# Fitting a nanobody to a bacterial cupin

This site on a bacterial cupin poses a mixed chemical problem. Aromatic rings, which generally favor being covered, lie beside acidic side chains and backbone groups, which need polar partners when they lose contact with water. A binder has to accommodate both.

Target sequence: MEIEVRKPTPEELEKLNIKSWPIWEKEESSFDWYYDEQETCYFLEGEVEVELPDGRRIKVEKGDLAVFPQGLKCKWNIKKAVRKHYNFG

Starting nanobody (VHH): EVQLLESGGGLVQAGDSLRLSCAASGRTSSIIAMGWFRQAPGKEREFVAAIAFAGDRTYYADSVKGRFTISRDNAKNTVYLQMNSLKPEDTAIYYCAAAEQSIAYRHALPSAYAYWGQGTQVTVSS

Here is the predicted structure of the unmutated complex.
Amino acid sequence: MEIEVRKPTPEELEKLNIKSWPIWEKEESSFDWYYDEQETCYFLEGEVEVELPDGRRIKVEKGDLAVFPQGLKCKWNIKKAVRKHYNFG
Amino acid sequence: EVQLLESGGGLVQAGDSLRLSCAASGRTSSIIAMGWFRQAPGKEREFVAAIAFAGDRTYYADSVKGRFTISRDNAKNTVYLQMNSLKPEDTAIYYCAAAEQSIAYRHALPSAYAYWGQGTQVTVSS
């Protein structure tokens, strides 16, 4: 399972209609996470290190579009308080 | 820390309607879904309805489909359960629950929900 992380174009953000997606916020913290469906996120603020089961660590930060696949188990290590748009499916 | 406060319970007659509310307070910005469970005397707690905030997707137990409607106020961390055509078998303590994880395939499992209210009694007489 791979986490997709990229800097989206303005055209992609408009096509996804990011502004209609709800906002999620979380302070510096660490927690386990399981995705029973795919999540697409656009980070407005923050920095997180996502630890995968195989030991890899993926950085996601302000300006990133991230796609977390269905079935992923991981650990979130929020380094700077996160504010993001999110959508499932 | 999140607190959930249910309201709107009471005693009604079969066929009546009742509307429950659940207000979330505290550090609520990490909640992504809310729902309702119920527990009748001598029975296990069972799923009633849930709403995922992204897209307002709803889930219902078969026993309440067509009679109950879950909704929420986007400007508030409040969900509602409209219960129509109430039956004596709907008598239970109704618990509000909130999830910090997706509930698409786990909405009926109490373990999917991180926070719980204290419950509100609904009694439906014959």

All structures and binding effects described here are model predictions, not experimental findings. Residues are numbered sequentially along each chain, rather than by an antibody scheme, and CDR1, CDR2 and CDR3 are the nanobody's binding loops.

## Round 1: Y105H

Q: What happens when histidine replaces the binder's Tyr105 in CDR3?

A: Computed binding goes up, and Y105H is carried forward. Tyrosine rests against target Asp36 and hydrogen-bonds to it through the binder's backbone. Histidine keeps these contacts and adds side-chain hydrogen bonds to the side chain and backbone of Asp36. Its ring nitrogens probably suit this acidic loop better.

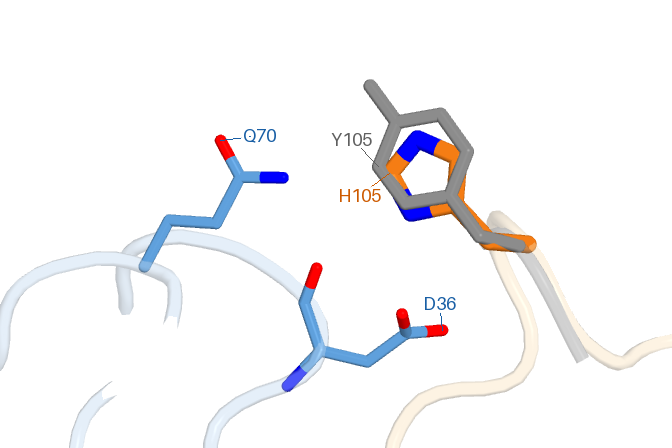
Y105H near target Asp36 and Gln70, with the old side chain gray, the new one orange and target residues blue. Only one of the repeated predictions is pictured each time, with dashes for its possible hydrogen bonds; the text counts only contacts that most of the models share.

## Round 2: A54L/A104T

Q: How does the binder fare with leucine at 54 in CDR2 and threonine at 104 in CDR3?

A: It ranks far worse, so both alanines stay. Ala54 touches target Pro22 and Tyr86, while Ala104 lies against target Glu37 and bonds through its backbone to Asp36. The variant cannot be placed reliably on the target. Crowding is possible, but neither replacement can be blamed individually.

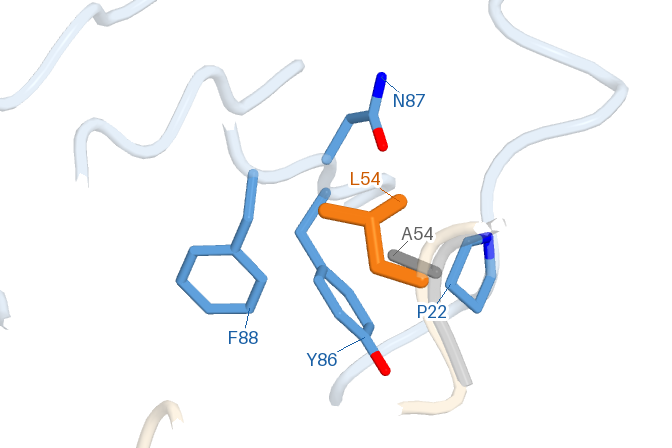
A54L overlaid on the earlier pose, with target Pro22, Tyr86, Asn87 and Phe88.

## Round 3: A54S

Q: What does serine do at binder position 54?

A: It is predicted to strengthen binding and is kept. Where alanine offers only nonpolar contact with target Pro22 and Tyr86, serine sits against Tyr86 and Phe88 and hydrogen-bonds to Asn87 and the Phe88 backbone. A hydroxyl seems to satisfy this strand's polar groups with little added bulk.

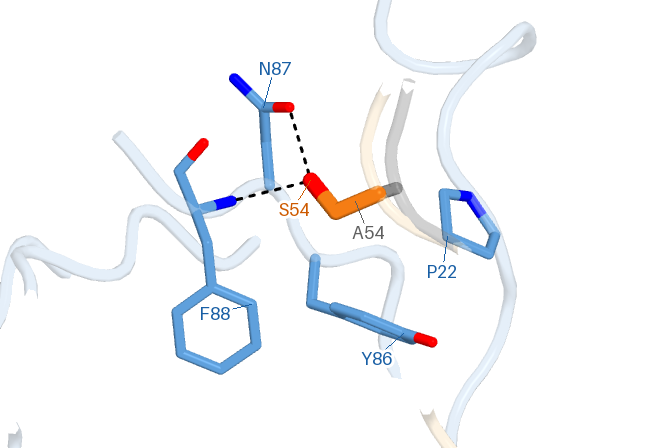
A54S among target Pro22, Tyr86, Asn87 and Phe88.

## Round 4: S30T

Q: How does exchanging the binder's Ser30 for threonine in CDR1 turn out?

A: The variant ranks better and becomes the best design so far. Serine touches target Trp24, whereas threonine, with its extra methyl group, also reaches Lys26. Elsewhere, binder Ser29 gains a hydrogen bond to the target's Glu25 backbone, and binder Ser102 trades its bond to Asp36 for packing against Glu37. The benefit may include this resettling of the loops.

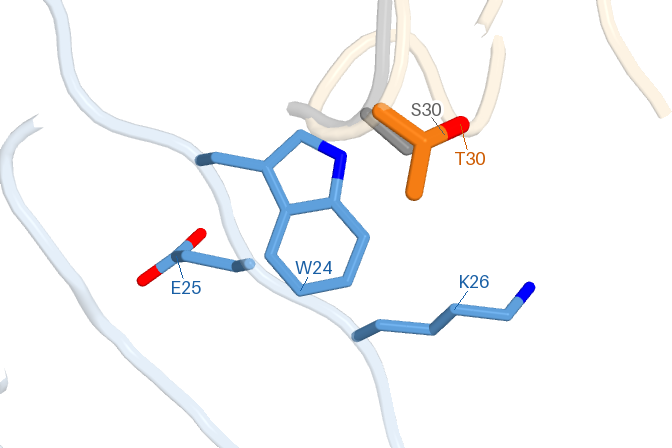
S30T beside target Trp24, Glu25 and Lys26.

## Round 5: I32P

Q: What follows when proline replaces the binder's Ile32 in CDR1?

A: Computed binding drops sharply, and isoleucine stays. Ile32 covers target Tyr86 and Phe88, a natural pairing of hydrocarbon with aromatic rings. With proline, no dependable bound arrangement emerges. Proline has less reach and constrains the backbone, so it may both uncover the rings and distort the loop.

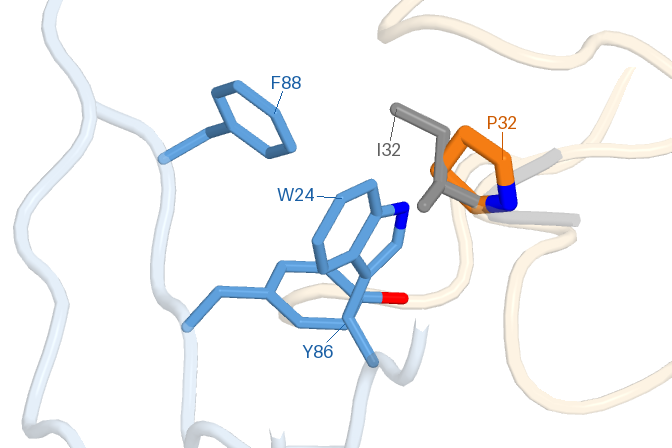
I32P overlaid on the earlier pose, with target Trp24, Tyr86 and Phe88.

## Round 6: R27I

Q: What is the effect of putting uncharged isoleucine in place of the binder's Arg27 in CDR1?

A: Predicted binding is essentially unchanged, and the replacement is not adopted. Arg27 forms a salt bridge with target Glu27 in the starting model but only grazes it at this stage. Isoleucine makes no lasting contact, which suggests that the charge pair contributes little.

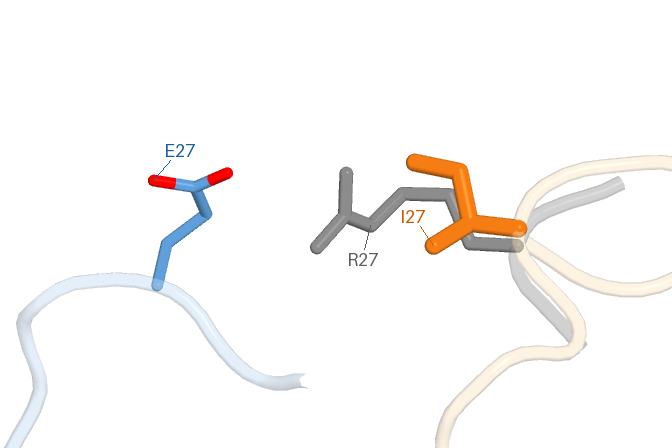
R27I near target Glu27.

## Round 7: T30M

Q: How does methionine compare with threonine at binder position 30?

A: It ranks worse, so Thr30 remains. Methionine still touches target Trp24, and its backbone hydrogen-bonds to that residue, but threonine's contact with Lys26 disappears. A long, flexible side chain apparently fits this stretch of strand less well than a compact, branched one.

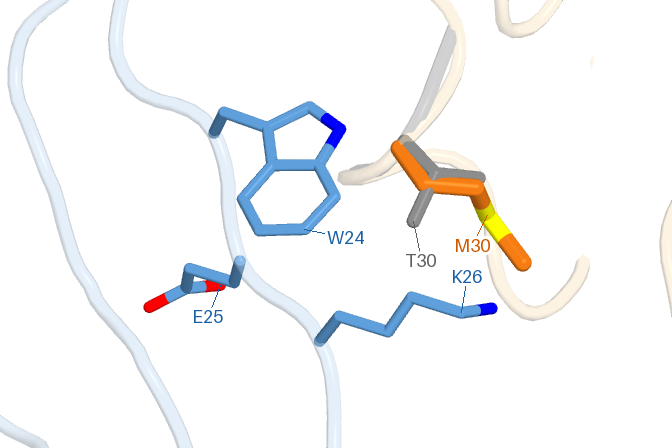
T30M beside target Trp24, Glu25 and Lys26.

## Round 8: R57Y

Q: What happens when the binder's Arg57 in CDR2 becomes tyrosine?

A: The replacement is predicted to weaken binding greatly and is dropped. Arg57 forms a salt bridge with target Glu37, which neutral tyrosine cannot reproduce, and the variant's position on the target is uncertain. This charge pair probably helps anchor the nanobody at the acidic loop.

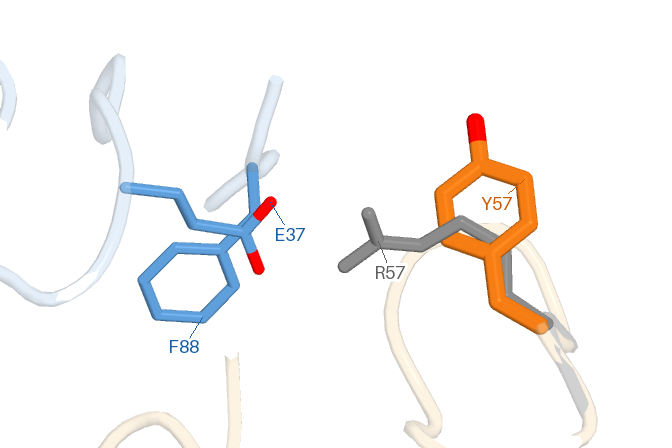
R57Y overlaid on the earlier pose, with target Glu37 and Phe88.

## Round 9: A33S/G55K

Q: How does the binder respond to serine at 33 in CDR1 together with lysine at 55 in CDR2?

A: Computed binding rises, and both replacements are carried forward. Neither alanine nor serine at 33 holds a contact with the target. Gly55 has none either, but lysine hydrogen-bonds to the backbone of target Phe88. That bond is a plausible source of the gain, although an indirect effect of Ser33 cannot be excluded.

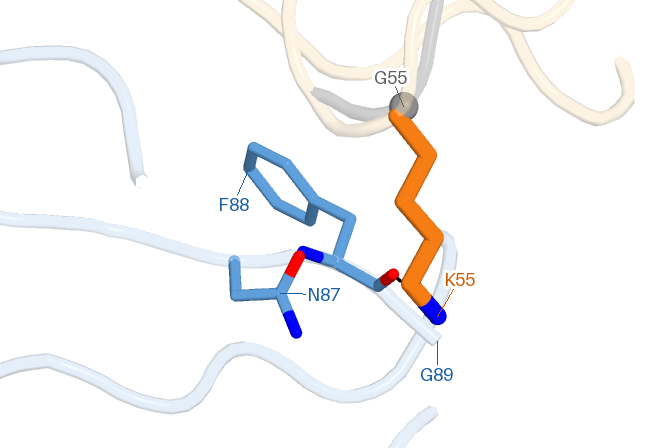
G55K near target Asn87, Phe88 and Gly89.

## Round 10: K55Y/A104K

Q: What comes of pairing tyrosine at binder position 55 with lysine at 104?

A: The pair ranks far worse than the best design so far and is discarded. Tyr55 loses lysine's bond to the target's Phe88 backbone. Instead it touches target Trp24, Trp33, Glu39, Tyr86 and Phe88 and hydrogen-bonds to Glu39 and Lys84. Lys104 stays against target Glu37 and adds a salt bridge there, but lacks alanine's backbone bond to Asp36. Such different partners suggest a shifted binding arrangement whose new contacts fail to repay the losses. The two replacements' effects cannot be separated.

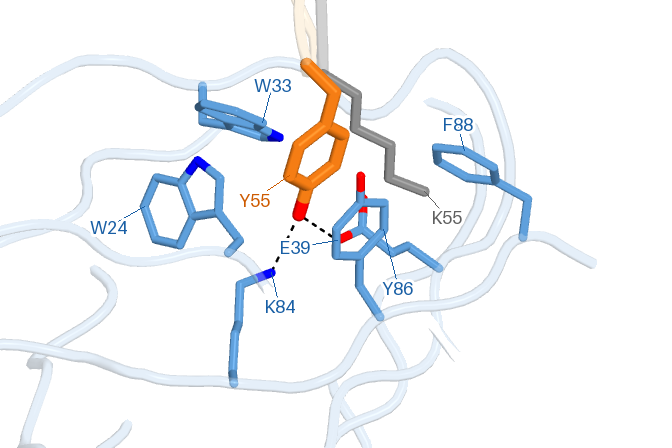
K55Y with the old binder overlaid on the new pose, among target Trp24, Trp33, Glu39, Lys84, Tyr86 and Phe88.

## Round 11: S54N

Q: How does asparagine, another polar residue, perform in place of the binder's Ser54?

A: Computed binding goes down, so serine is retained. Asparagine preserves the hydrogen bonds to target Asn87 and the Phe88 backbone, still lies against Phe88, and adds packing with Pro22 and Asn87. The contacts alone do not explain the decline, though the larger amide may fit with some strain.

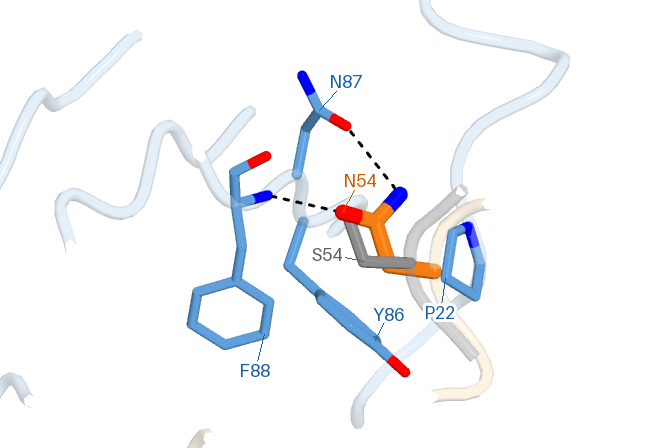
S54N among target Pro22, Tyr86, Asn87 and Phe88.

## Round 12: T30S

Q: What happens if binder position 30 returns to serine in the best design so far?

A: The reversal is predicted to weaken binding, and Thr30 stays. Like methionine, serine touches target Trp24 and bonds to it through the binder's backbone, yet misses Lys26. Among the residues tried here, only threonine spans Trp24 and Lys26, which likely explains its advantage.

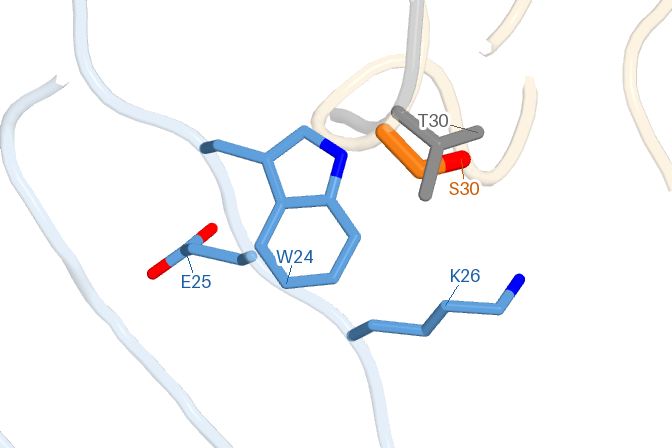
T30S beside target Trp24, Glu25 and Lys26.

## Round 13: S54A

Q: And what if binder position 54 returns to alanine?

A: The design ranks far worse, so Ser54 is kept. Alanine touches only target Pro22, giving up serine's packing against Phe88 and its hydrogen bonds to Asn87 and the Phe88 backbone. Binder Lys55 picks up contact with Asn87, evidently without compensating. Together with the asparagine result, this points to a position that favors both small size and hydrogen bonding.

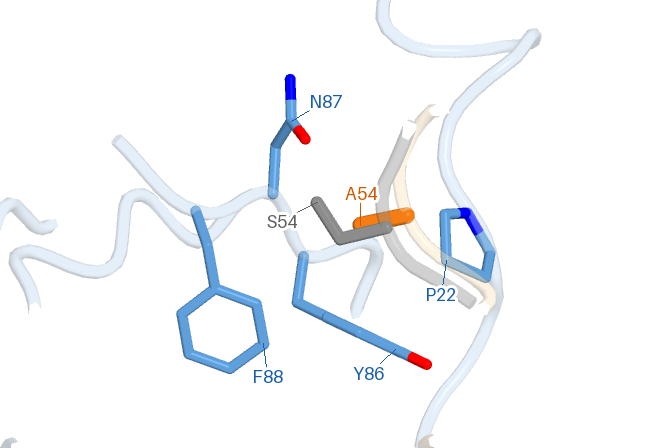
S54A among target Pro22, Tyr86, Asn87 and Phe88.

## Round 14: F53L/I103E

Q: What results from giving the binder leucine at 53 in CDR2 and glutamate at 103 in CDR3?

A: Predicted binding falls steeply, and neither replacement is kept. Phe53 only brushes target Pro22 and Tyr86, as Ile103 does Asp36, yet the variant has no convincing placement. Those faint contacts do not account for the loss. Glutamate may be repelled by the acidic loop, or the original residues may support the binder's own loop shapes.

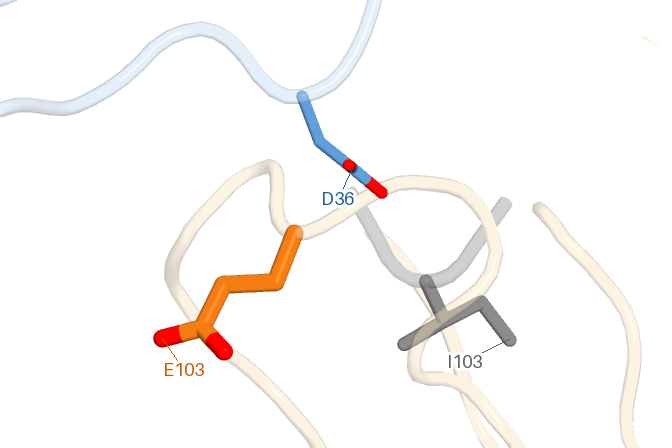
I103E overlaid on the earlier pose, near target Asp36.

## Round 15: R106N

Q: How does asparagine fare in place of the binder's Arg106 in CDR3?

A: It ranks about the same, and arginine stays. Although Arg106 starts with a salt bridge to target Asp36, it is hardly in contact by this round. Asparagine has no persistent partner on the target, so little appears to be lost or gained.

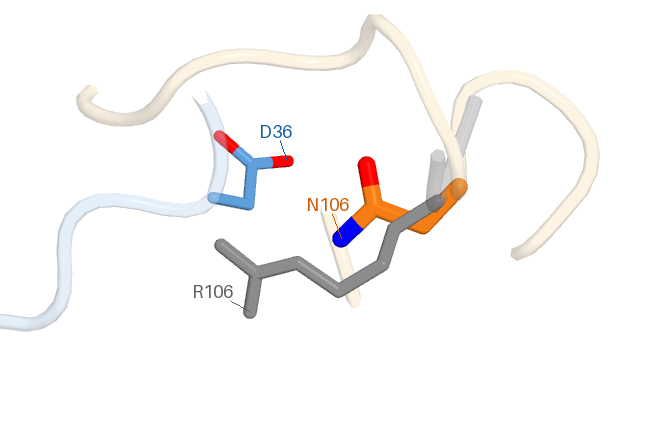
R106N near target Asp36.

## Round 16: A104Y

Q: What does tyrosine do in place of the binder's Ala104?

A: Computed binding holds about level, and alanine is retained. Both residues rest against target Glu37 and use their backbone to hydrogen-bond to Asp36. A large side chain can therefore fit here, so size at 104 alone is unlikely to explain the paired results involving threonine or lysine.

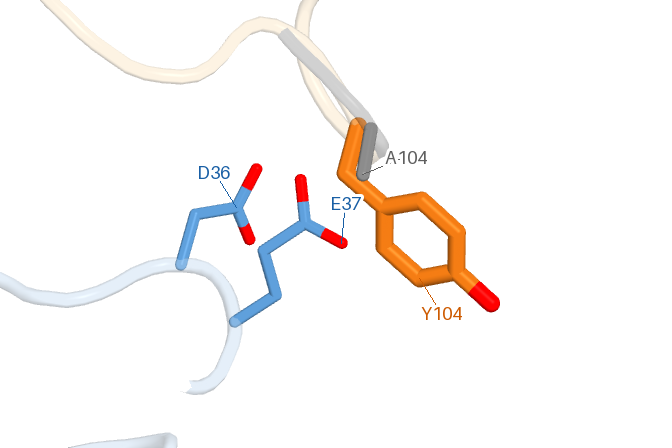
A104Y beside target Asp36 and Glu37.

## The resulting design: S30T/A33S/A54S/G55K/Y105H

The best design overall comes from round 9. It ranks far better than the starting nanobody, and its interface is predicted with confidence.

Final sequence: EVQLLESGGGLVQAGDSLRLSCAASGRTSTIISMGWFRQAPGKEREFVAAIAFSKDRTYYADSVKGRFTISRDNAKNTVYLQMNSLKPEDTAIYYCAAAEQSIAHRHALPSAYAYWGQGTQVTVSS

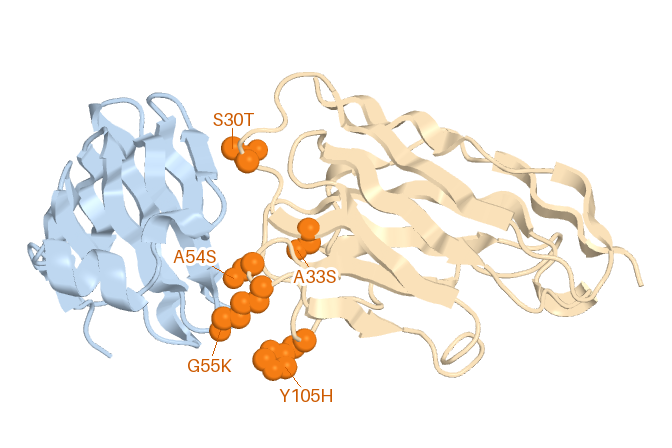
The whole final complex, with the target pale blue, the binder pale orange and side chains that differ from the start as orange spheres.

## What this target wants from a binder

Along the target strand from Trp24 to Lys26, the predictions favor compact, branched threonine at binder position 30, beside Ser29 and its backbone pairing with target Glu25. Over target Tyr86 and Phe88, they favor hydrophobic isoleucine at 32. Target Asn87 and the Phe88 backbone are best served by a small hydroxyl side chain at 54. Lysine at 55 also reaches that backbone, though its predicted benefit is seen only together with Ser33.

At the target's acidic loop, the predictions favor positively charged arginine at 57 facing Glu37 and hydrogen-bonding histidine at 105 facing Asp36. Binder position 104 accepts alanine or tyrosine, both of which preserve its backbone bond to Asp36. The binder's arginines at 27 and 106 each appear dispensable, even though Arg27 pairs with target Glu27 in the final model.

On the binder, the predictions argue against proline at 32, tyrosine at 57, serine or methionine at 30, and alanine or asparagine at 54. They also disfavor A54L/A104T, K55Y/A104K and F53L/I103E as pairs. Overall, they favor well-placed polar partners around a covered aromatic patch over simply touching more of the target.